Scientist: The target is a DUF177 domain-containing protein, with this sequence: MAQRTDSYDIGRLGLTSGEGRRVDLEVHVEPFEYGGSTYGVQPELVPLRLDISRTTGDGWALRMRFAAQVDGPCMRCLDPASPTFDVDSYEVHQPGAGDADLLSPYMGEELDVAGWARDALALALPAQIKCRPDCAGLCPKCGANLNEDPDHAHEAEPDPRWAKLSELKFD

The starting minibinder is: DSELDLEDLDEDESQERFLERAQKFVHEIAEQVLEGAGGGELTEETLKAIKRYRSFKKMILKAREGDFSFEQFILAIIKILQ

In silico complex, binder last:
């Protein structure tokens, strides 16, 4: 029987401050519901690598890495989309810091690996899940698939309200 | 000419570009977290970065669930980055 490890007791590893352990787990990632459509995750049991580091104050620093395929309708043209995403996610649980914002929401009696993996995948998703990165989408006036008819054109004006977002700096 | 300074890009394109840049920034913070964790003690700067990362993650997940308007999403992200 393949063991599904949706929750993992990292406390039983017996790690002391500064020690780390790498474990390989398999988890089920529940489908997403976006815009009335279901976006399923493959494989059914997603192999993932969890790096576990014990920090001072009974804390943890955690890293999760996996790849998953997301299947559903393209958000621009409605054709089937099956992109793959690489996920690299971190969590910290630092109870000794006295700050609730430093407590991981995934740490209960055990680490909620499946819940973390699902959130990490959702965070890595683009704003639109597309059949191809350069999908042209559908004509808003008649519904034609612009990938199949690139010469199809109606006059459309850009919305200037969003132009300044590209100038935002994240440093 | 528009009296609203808001017509240059459609909303979907602006949101996608903003999210992509935000995701890259979050990845860079994650490398700082790993470097600090390798020493067994988290620096004050790493702890601050983790709090920003967690707030950012929460806001993106809420925006995907439709809890925020696009304007609220942008304002929340700007607040986290400051």
């Amino acid at each position: 029987m393949a063991q599904r490890t949706d929750s993992y007791d990292i406390g039983r590893l017996g790690l002391t401050s500064g020690e780390g352990r790498r474990v390989d787990l398999e988890v089920h990632v529940e489908p997403f519901e976006y815009g009335g459509s279901t976006y399923g995750v493959q494989p059914e049991l997603v192999p993932l690598r969890l790096d576990i580091s014990r920090t001072t104050g009974d804390g943890w620093a955690l890293r999760m890495r996996f790849a998953a395929q997301v299947d559903g309708p393209c958000m621009r043209c409605l054709d089937p989309a099956s992109p793959t995403f690489d996920v690299d996610s971190y969590e910290v649980h630092q109870p000794g810091a006295g700050d609730a914002d430093l407590l991981s929401p995934y740490m209960g009696e055990e680490l909620d690996v499946a819940g973390w993996a699902r959130d990490a995948l959702a965070l890595a998703l683009p704003a639109q899940i597309k059949c191809r990165p350069d999908c042209a989408g559908l004509c808003p006036k008649c519904g034609a698939n612009l990938n199949e008819d690139p010469d199809h054109a109606h006059e459309a004006e850009p919305d200037p309200r969003w132009a300044k977002l590209s100038e935002l700096k994240f440093d | 000419d528009s009296e609203l300074d808001l017509e240059d890009l459609d909303e979907d394109e602006s949101q996608e570009r903003f999210l992509e840049r935000a995701q890259k920034f979050v990845h860079e913070i994650a490398e700082q977290v790993l470097e600090g964790a390798g020493g067994g003690e988290l620096t004050e700067e790493t702890l601050k970065a983790i709090k920003r990362y967690r707030s950012f993650k929460k806001m993106i997940l809420k925006a995907r669930e439709g809890d925020f308007s696009f304007e609220q999403f942008i304002l929340a992200i700007i607040k986290i980055l400051q």

The structures and binding effects we discuss are plausible, but all are computed rather than measured.

What does R21->K + A22->K + K57->E + R64->E do to the binder?

Colleague: Predicted binding is weaker, with no reliable pose. Positions 21 and 22 in helix 1 had no lasting contacts. In helix 2, K57 paired with target E91, and R64 hydrogen-bonded to the backbone of target A122, L125 and P126. Glutamate can replace neither interaction, which may explain the loss.

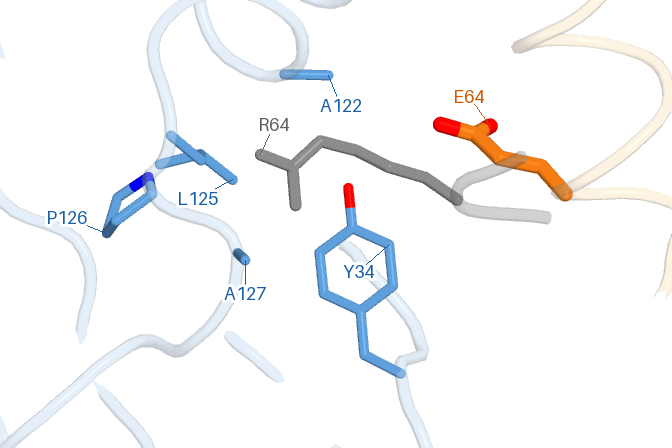
R64->E overlaid on the earlier pose near target Y34, A122, L125 and P126, with the old side chain gray, the new orange and target residues blue. These views use one predicted model apiece and draw its polar contacts as dashes; some don't hold up in repeat predictions, and the text doesn't count them.

Scientist: And A30->G + R54->N?

Colleague: Predicted binding is stronger, and both mutations carry forward. In helix 1, G30 only grazes target Y90. In helix 2, N54 gives up arginine's salt bridge to target E91 but keeps a hydrogen bond to the D101 backbone. The smaller residues may let the binder resettle: it shifts, bringing its Y53 and K57 against Y90.

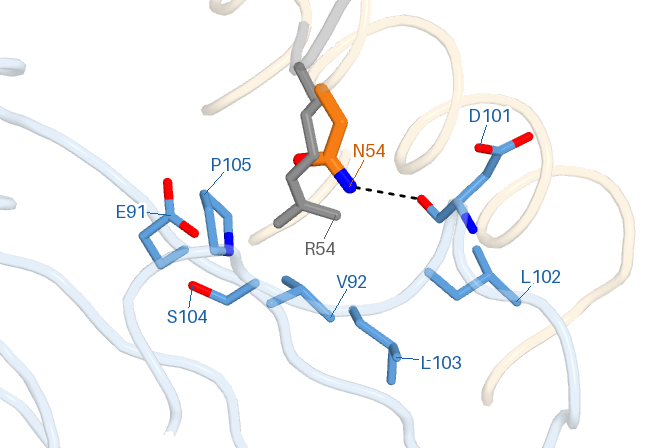
R54->N beside target E91, V92 and D101.

Scientist: What about adding E31->K + L34->F + A37->L + K51->E?

Colleague: That strengthens predicted binding, making this the best design so far. Along helix 1, K31 stays against target Y90, F34 extends its contacts to A61 and L62, and L37 reaches T55, A61 and V92. Fuller hydrophobic packing probably outweighs E51 in helix 2, which swaps a salt bridge for like charges near target D99 and D101.

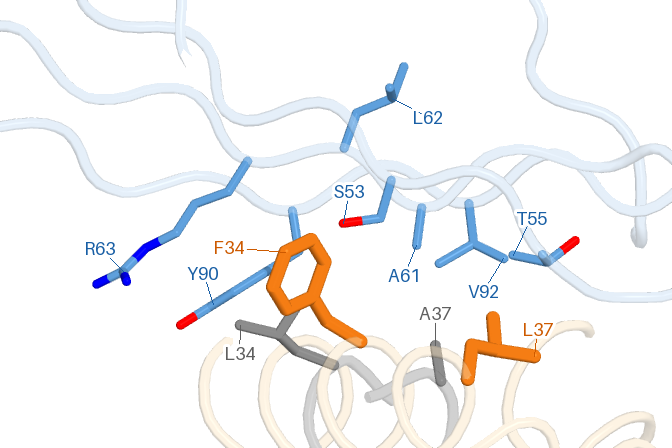
L34->F and A37->L among target T55, A61, R63, Y90 and V92.

Scientist: Then G38->V + E51->R?

Colleague: Predicted binding is stronger again, so both stay. R51 restores the salt bridge to target D99 and lies against D101 and L102. V38 in helix 1 only brushes the target, so relieving the repulsion is the likelier cause, though it isn't isolated.

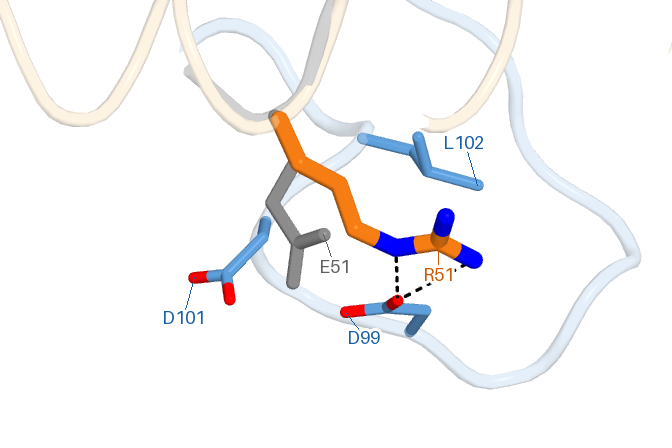
E51->R near target D99, D101 and L102.

Scientist: How does D10->S + R64->H fare?

Colleague: It weakens predicted binding. Loop position 10 makes no lasting contact either way. H64 still touches target Y34 but loses arginine's backbone hydrogen bonds, presumably because histidine is too short.

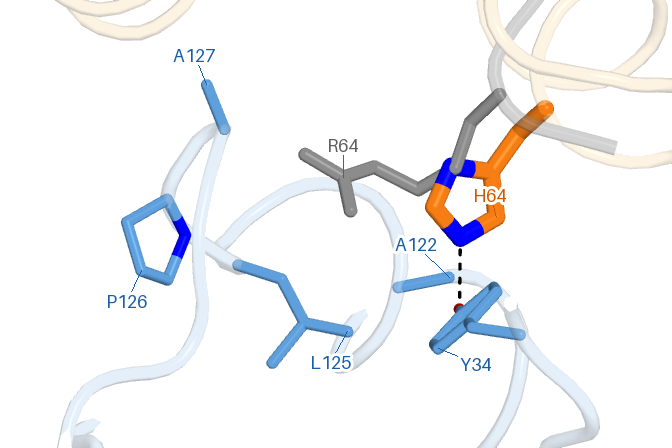
R64->H with target Y34, A122, L125 and P126.

Scientist: What happens with L37->N + L42->F?

Colleague: Predicted binding falls below the best design so far. L37 rested against target V92 and Q94, whereas polar N37 scarcely meets the target. In the binder's loop, F42 trades target T56 for T55, and the pose moves. Lost hydrophobic contact at 37 is a reasonable suspect.

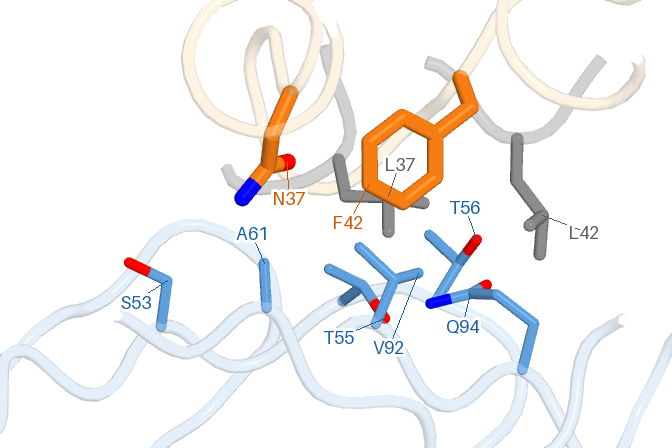
L37->N and L42->F around target T55, T56, V92 and Q94.

Scientist: And K31->L + Y53->F?

Colleague: Predicted binding is essentially unchanged, so neither is kept. Both positions still touch target Y90. Without the hydroxyl, F53 in helix 2 cannot hydrogen-bond to Y90's backbone, suggesting that bond is dispensable.

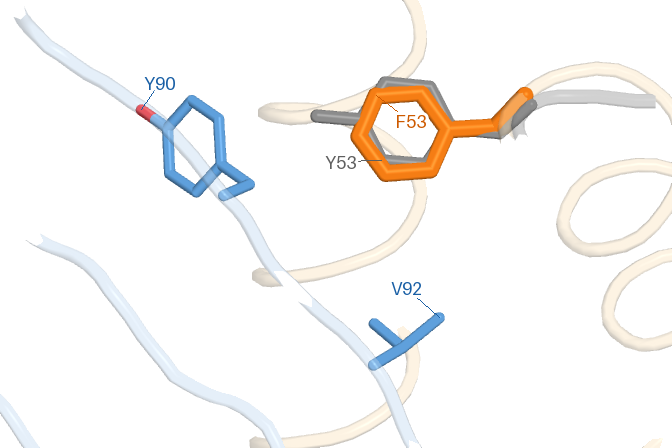
Y53->F beside target Y90 and V92.

Scientist: What about L37->Y + R51->M + R64->H + F70->N?

Colleague: Predicted binding is much weaker. Y37 adds hydrogen bonds to target T55, H93 and Q94, but M51 loses the D99 salt bridge and H64 the backbone bonds. N70 in helix 3 nearly lets go of target A127. Together, those losses apparently outweigh the gains.

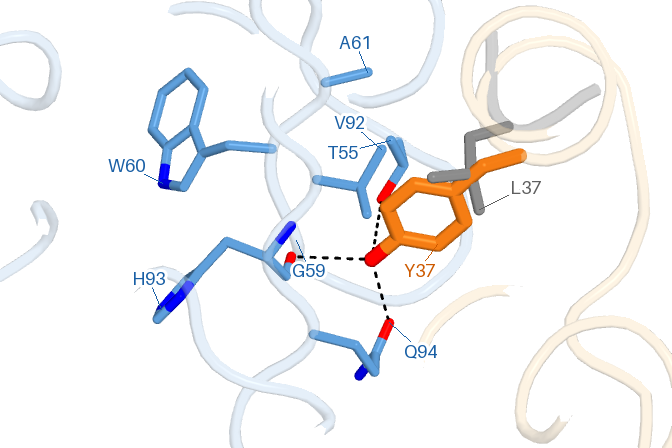
L37->Y among target T55, V92, H93 and Q94.

Scientist: How about Q23->M + L61->M?

Colleague: This pair gives weaker predicted binding. Q23 in helix 1 hydrogen-bonded to the backbone of target L123 and L125, while methionine merely leans on L123. M61 in helix 2 retains leucine's contacts with target D119 and L123, so I suspect the missing amide.

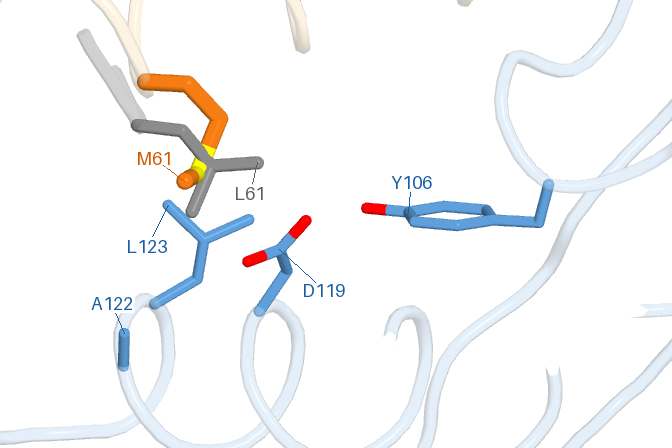
L61->M near target D119, A122 and L123.

Scientist: And K57->R + K58->E?

Colleague: Predicted binding weakens. R57 still pairs with target E91 and now touches P105, but loses lysine's bond to the Y90 backbone and its contact with L123. Charge alone may not suffice here. Neighboring position 58 has no lasting contact, though glutamate might be unwelcome near this acidic surface.

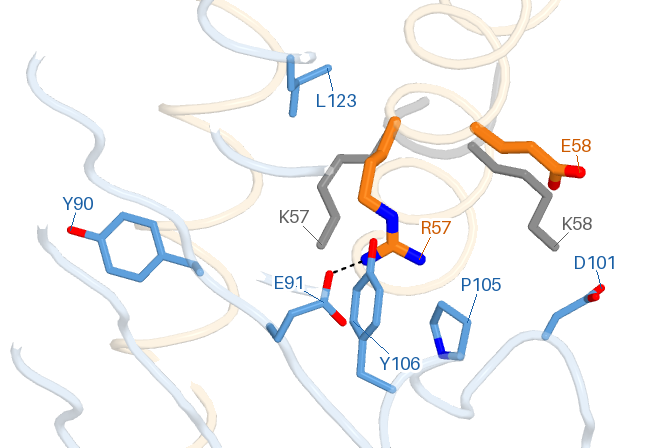
K57->R and K58->E with target Y90, E91, P105 and L123.

Scientist: What comes of L47->Q + L61->M + R64->H?

Colleague: The result is weaker predicted binding. Q47 in helix 2 stays against target L102, and M61 exchanges D119 for A122. H64 hydrogen-bonds to target Y34, which may not make up for losing arginine's grip on the backbone.

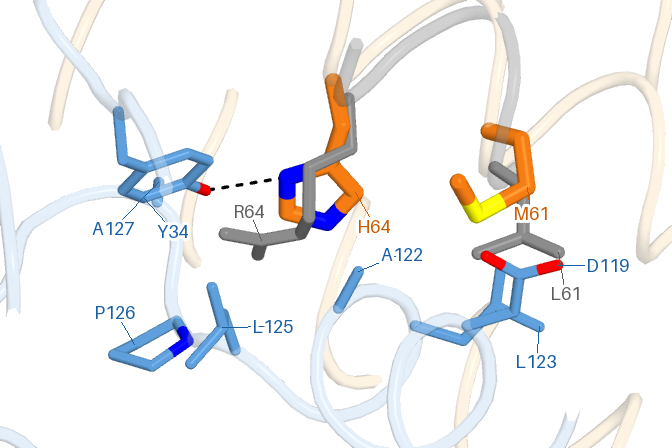
R64->H and L61->M near target Y34, D119, A122 and L123.

Scientist: And R21->F + I50->V + R64->H?

Colleague: Predicted binding is weaker here too. F21 finds no lasting partner, and the smaller V50 in helix 2 keeps isoleucine's neighbors, target V92 and L102. The clearest change is again the loss of backbone bonds at 64.

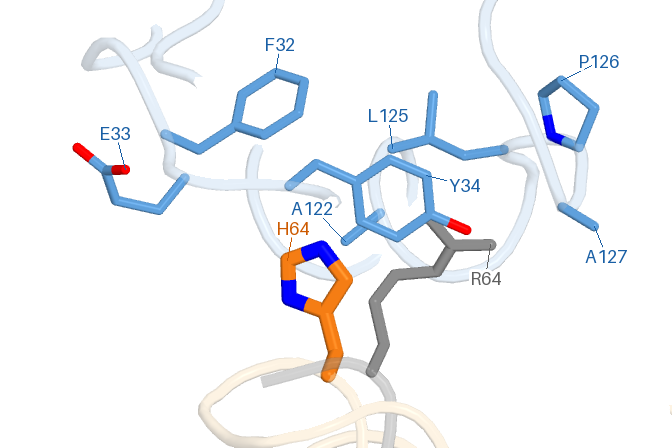
R64->H beside target Y34, A122 and P126.

Scientist: What does G30->N + I50->V + R51->S do?

Colleague: It makes predicted binding far weaker. N30 bonds to target Y90's backbone, but the pose shifts and binder Y53 leaves Y90, perhaps displaced by the added bulk. V50 keeps its contacts. S51 hydrogen-bonds to target D101 but loses D99 and L102, another possible cost.

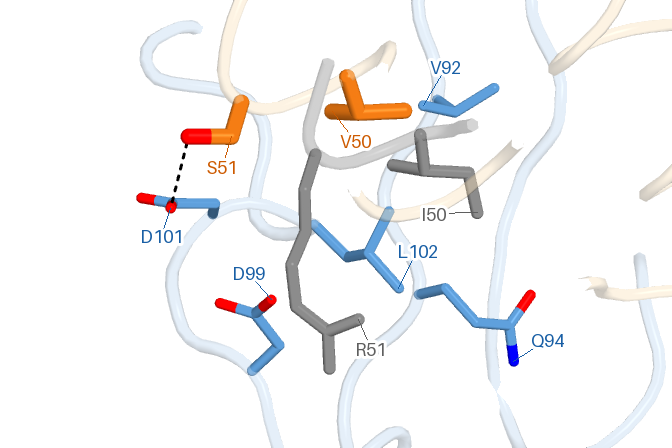
I50->V and R51->S near target V92, D99, D101 and L102.

Scientist: How does E16->V + N54->Y + L61->R compare?

Colleague: Predicted binding drops sharply, despite new contacts. V16 in helix 1 meets target A127, Y54 bonds to E91 and V92 instead of D101, and R61 pairs with D119 but leaves L123. The binder moves, and its R51 slips off target D101 and L102. The larger side chains may fit poorly.

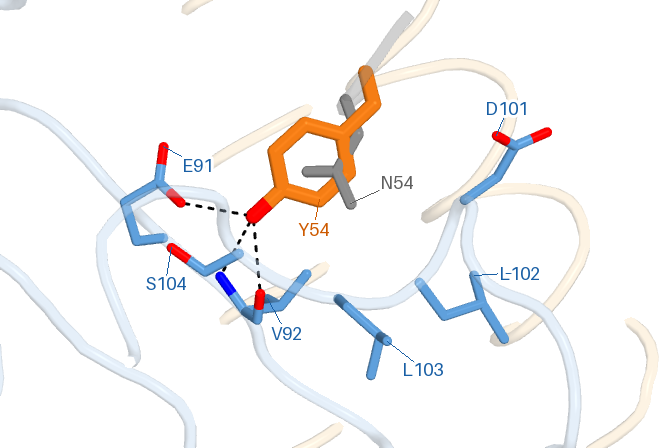
N54->Y among target E91, V92, D101 and L102.

Scientist: And L42->D + L47->Q + Y53->M?

Colleague: Predicted binding is stronger, and this becomes the best design so far. The local contacts don't explain it: D42 nearly releases target T56 and Q94, Q47 remains against L102, and M53 only skims Y90 and V92. A shift in pose may help, as binder E16 now meets target P126 and A127 and bonds to the Q128 backbone.

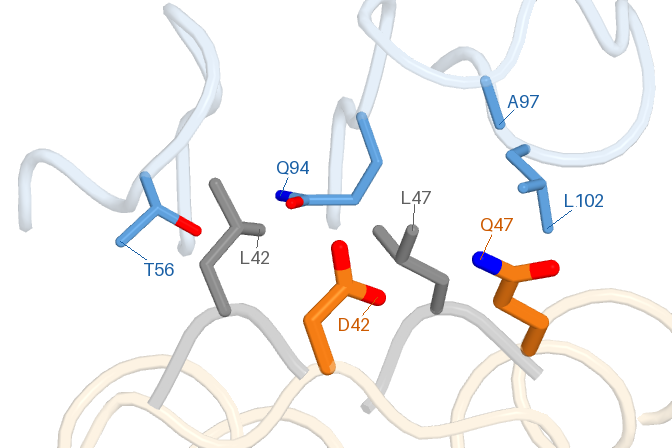
L42->D and L47->Q near target T56, Q94 and L102.

Scientist: What about Q15->R + K31->Q + R64->H + I74->V?

Colleague: Predicted binding stays about level, so these aren't adopted. R15 in helix 1 loses target W162, V74 in helix 3 loses L165, and Q31 stays on Y90. H64 lacks the backbone bonds but touches target Y34, A122 and L125. The contacts don't explain this tolerance, so arginine's advantage seems to depend on context.

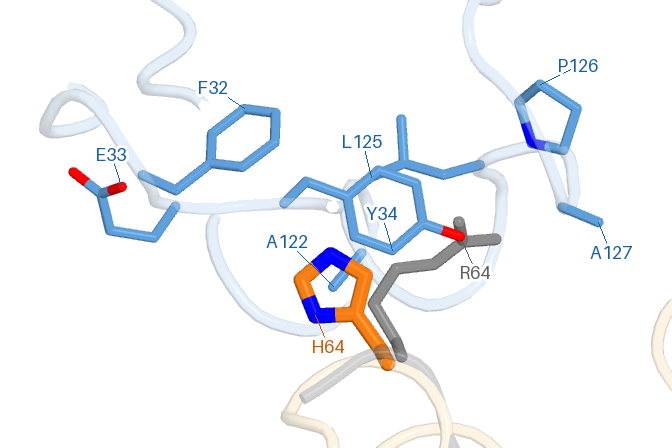
R64->H with target Y34, A122, L125 and P126.

Scientist: And D1->P + L19->I + A22->S + R51->T?

Colleague: They weaken predicted binding. Position 1, at the binder's tip, stays out of contact. In helix 1, I19 keeps target A127 but loses P126, and S22 loses F170. T51 touches only D101, giving up the D99 salt bridge. Several of these losses could contribute.

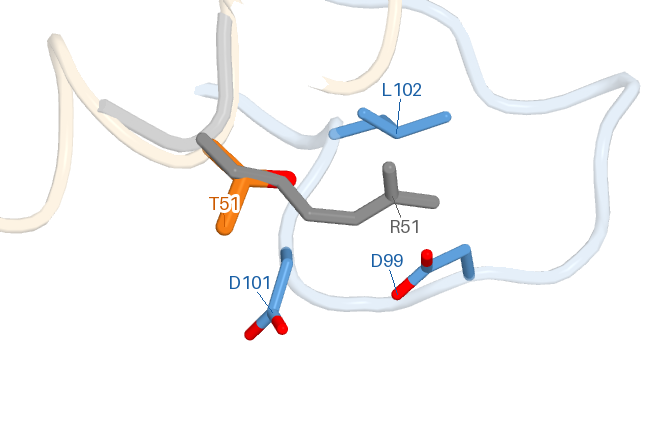
R51->T near target D99, D101 and L102.

Scientist: Which design is best overall?

Colleague: The one completed by L42->D + L47->Q + Y53->M. It also carries G30, K31, F34, L37, V38, R51 and N54, has a confidently modelled interface, and is predicted to bind far more strongly than the start. Its sequence is: DSELDLEDLDEDESQERFLERAQKFVHEIGKQVFEGLVGGEDTEETQKAIRRMNSFKKMILKAREGDFSFEQFILAIIKILQ

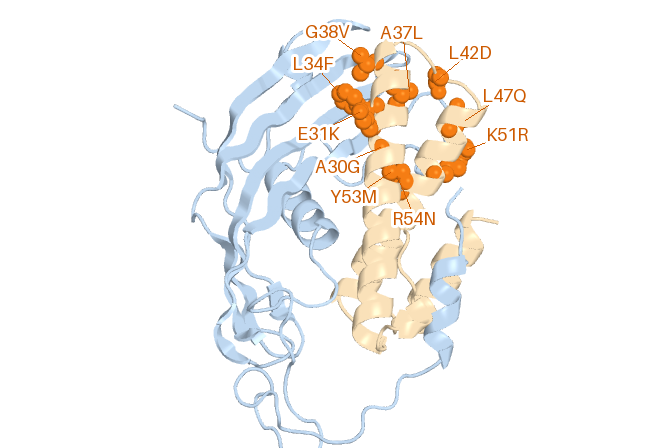
The final complex, with the target pale blue, the binder pale orange and side chains that differ from the start as orange spheres.

Scientist: So what does this target want from a binder?

Colleague: The predictions favor hydrophobic bulk at binder positions 34 and 37, facing target A61, Y90 and V92, with small G30 nearby. They favor R51 reaching target D99, K57 meeting E91, and compact N54 at the D101 backbone. Binder Q23 and R64 supply hydrogen bonds to the exposed backbone from A122 to P126, while L19, I50 and L61 provide nonpolar contact. The target's W162, L165, L168 and F170 also meet nonpolar binder residues, including F18, F25, F70 and I74, though that patch is less explored.

Designs generally fare worse with acidic residues at 57 and 64, short or neutral replacements for R51, histidine at 64, or lost hydrogen bonding at 23. Because the mutations come in groups, these preferences are inferences. Extra contacts alone are no guide: the predictions favor side chains that suit their neighbors without costing interactions elsewhere.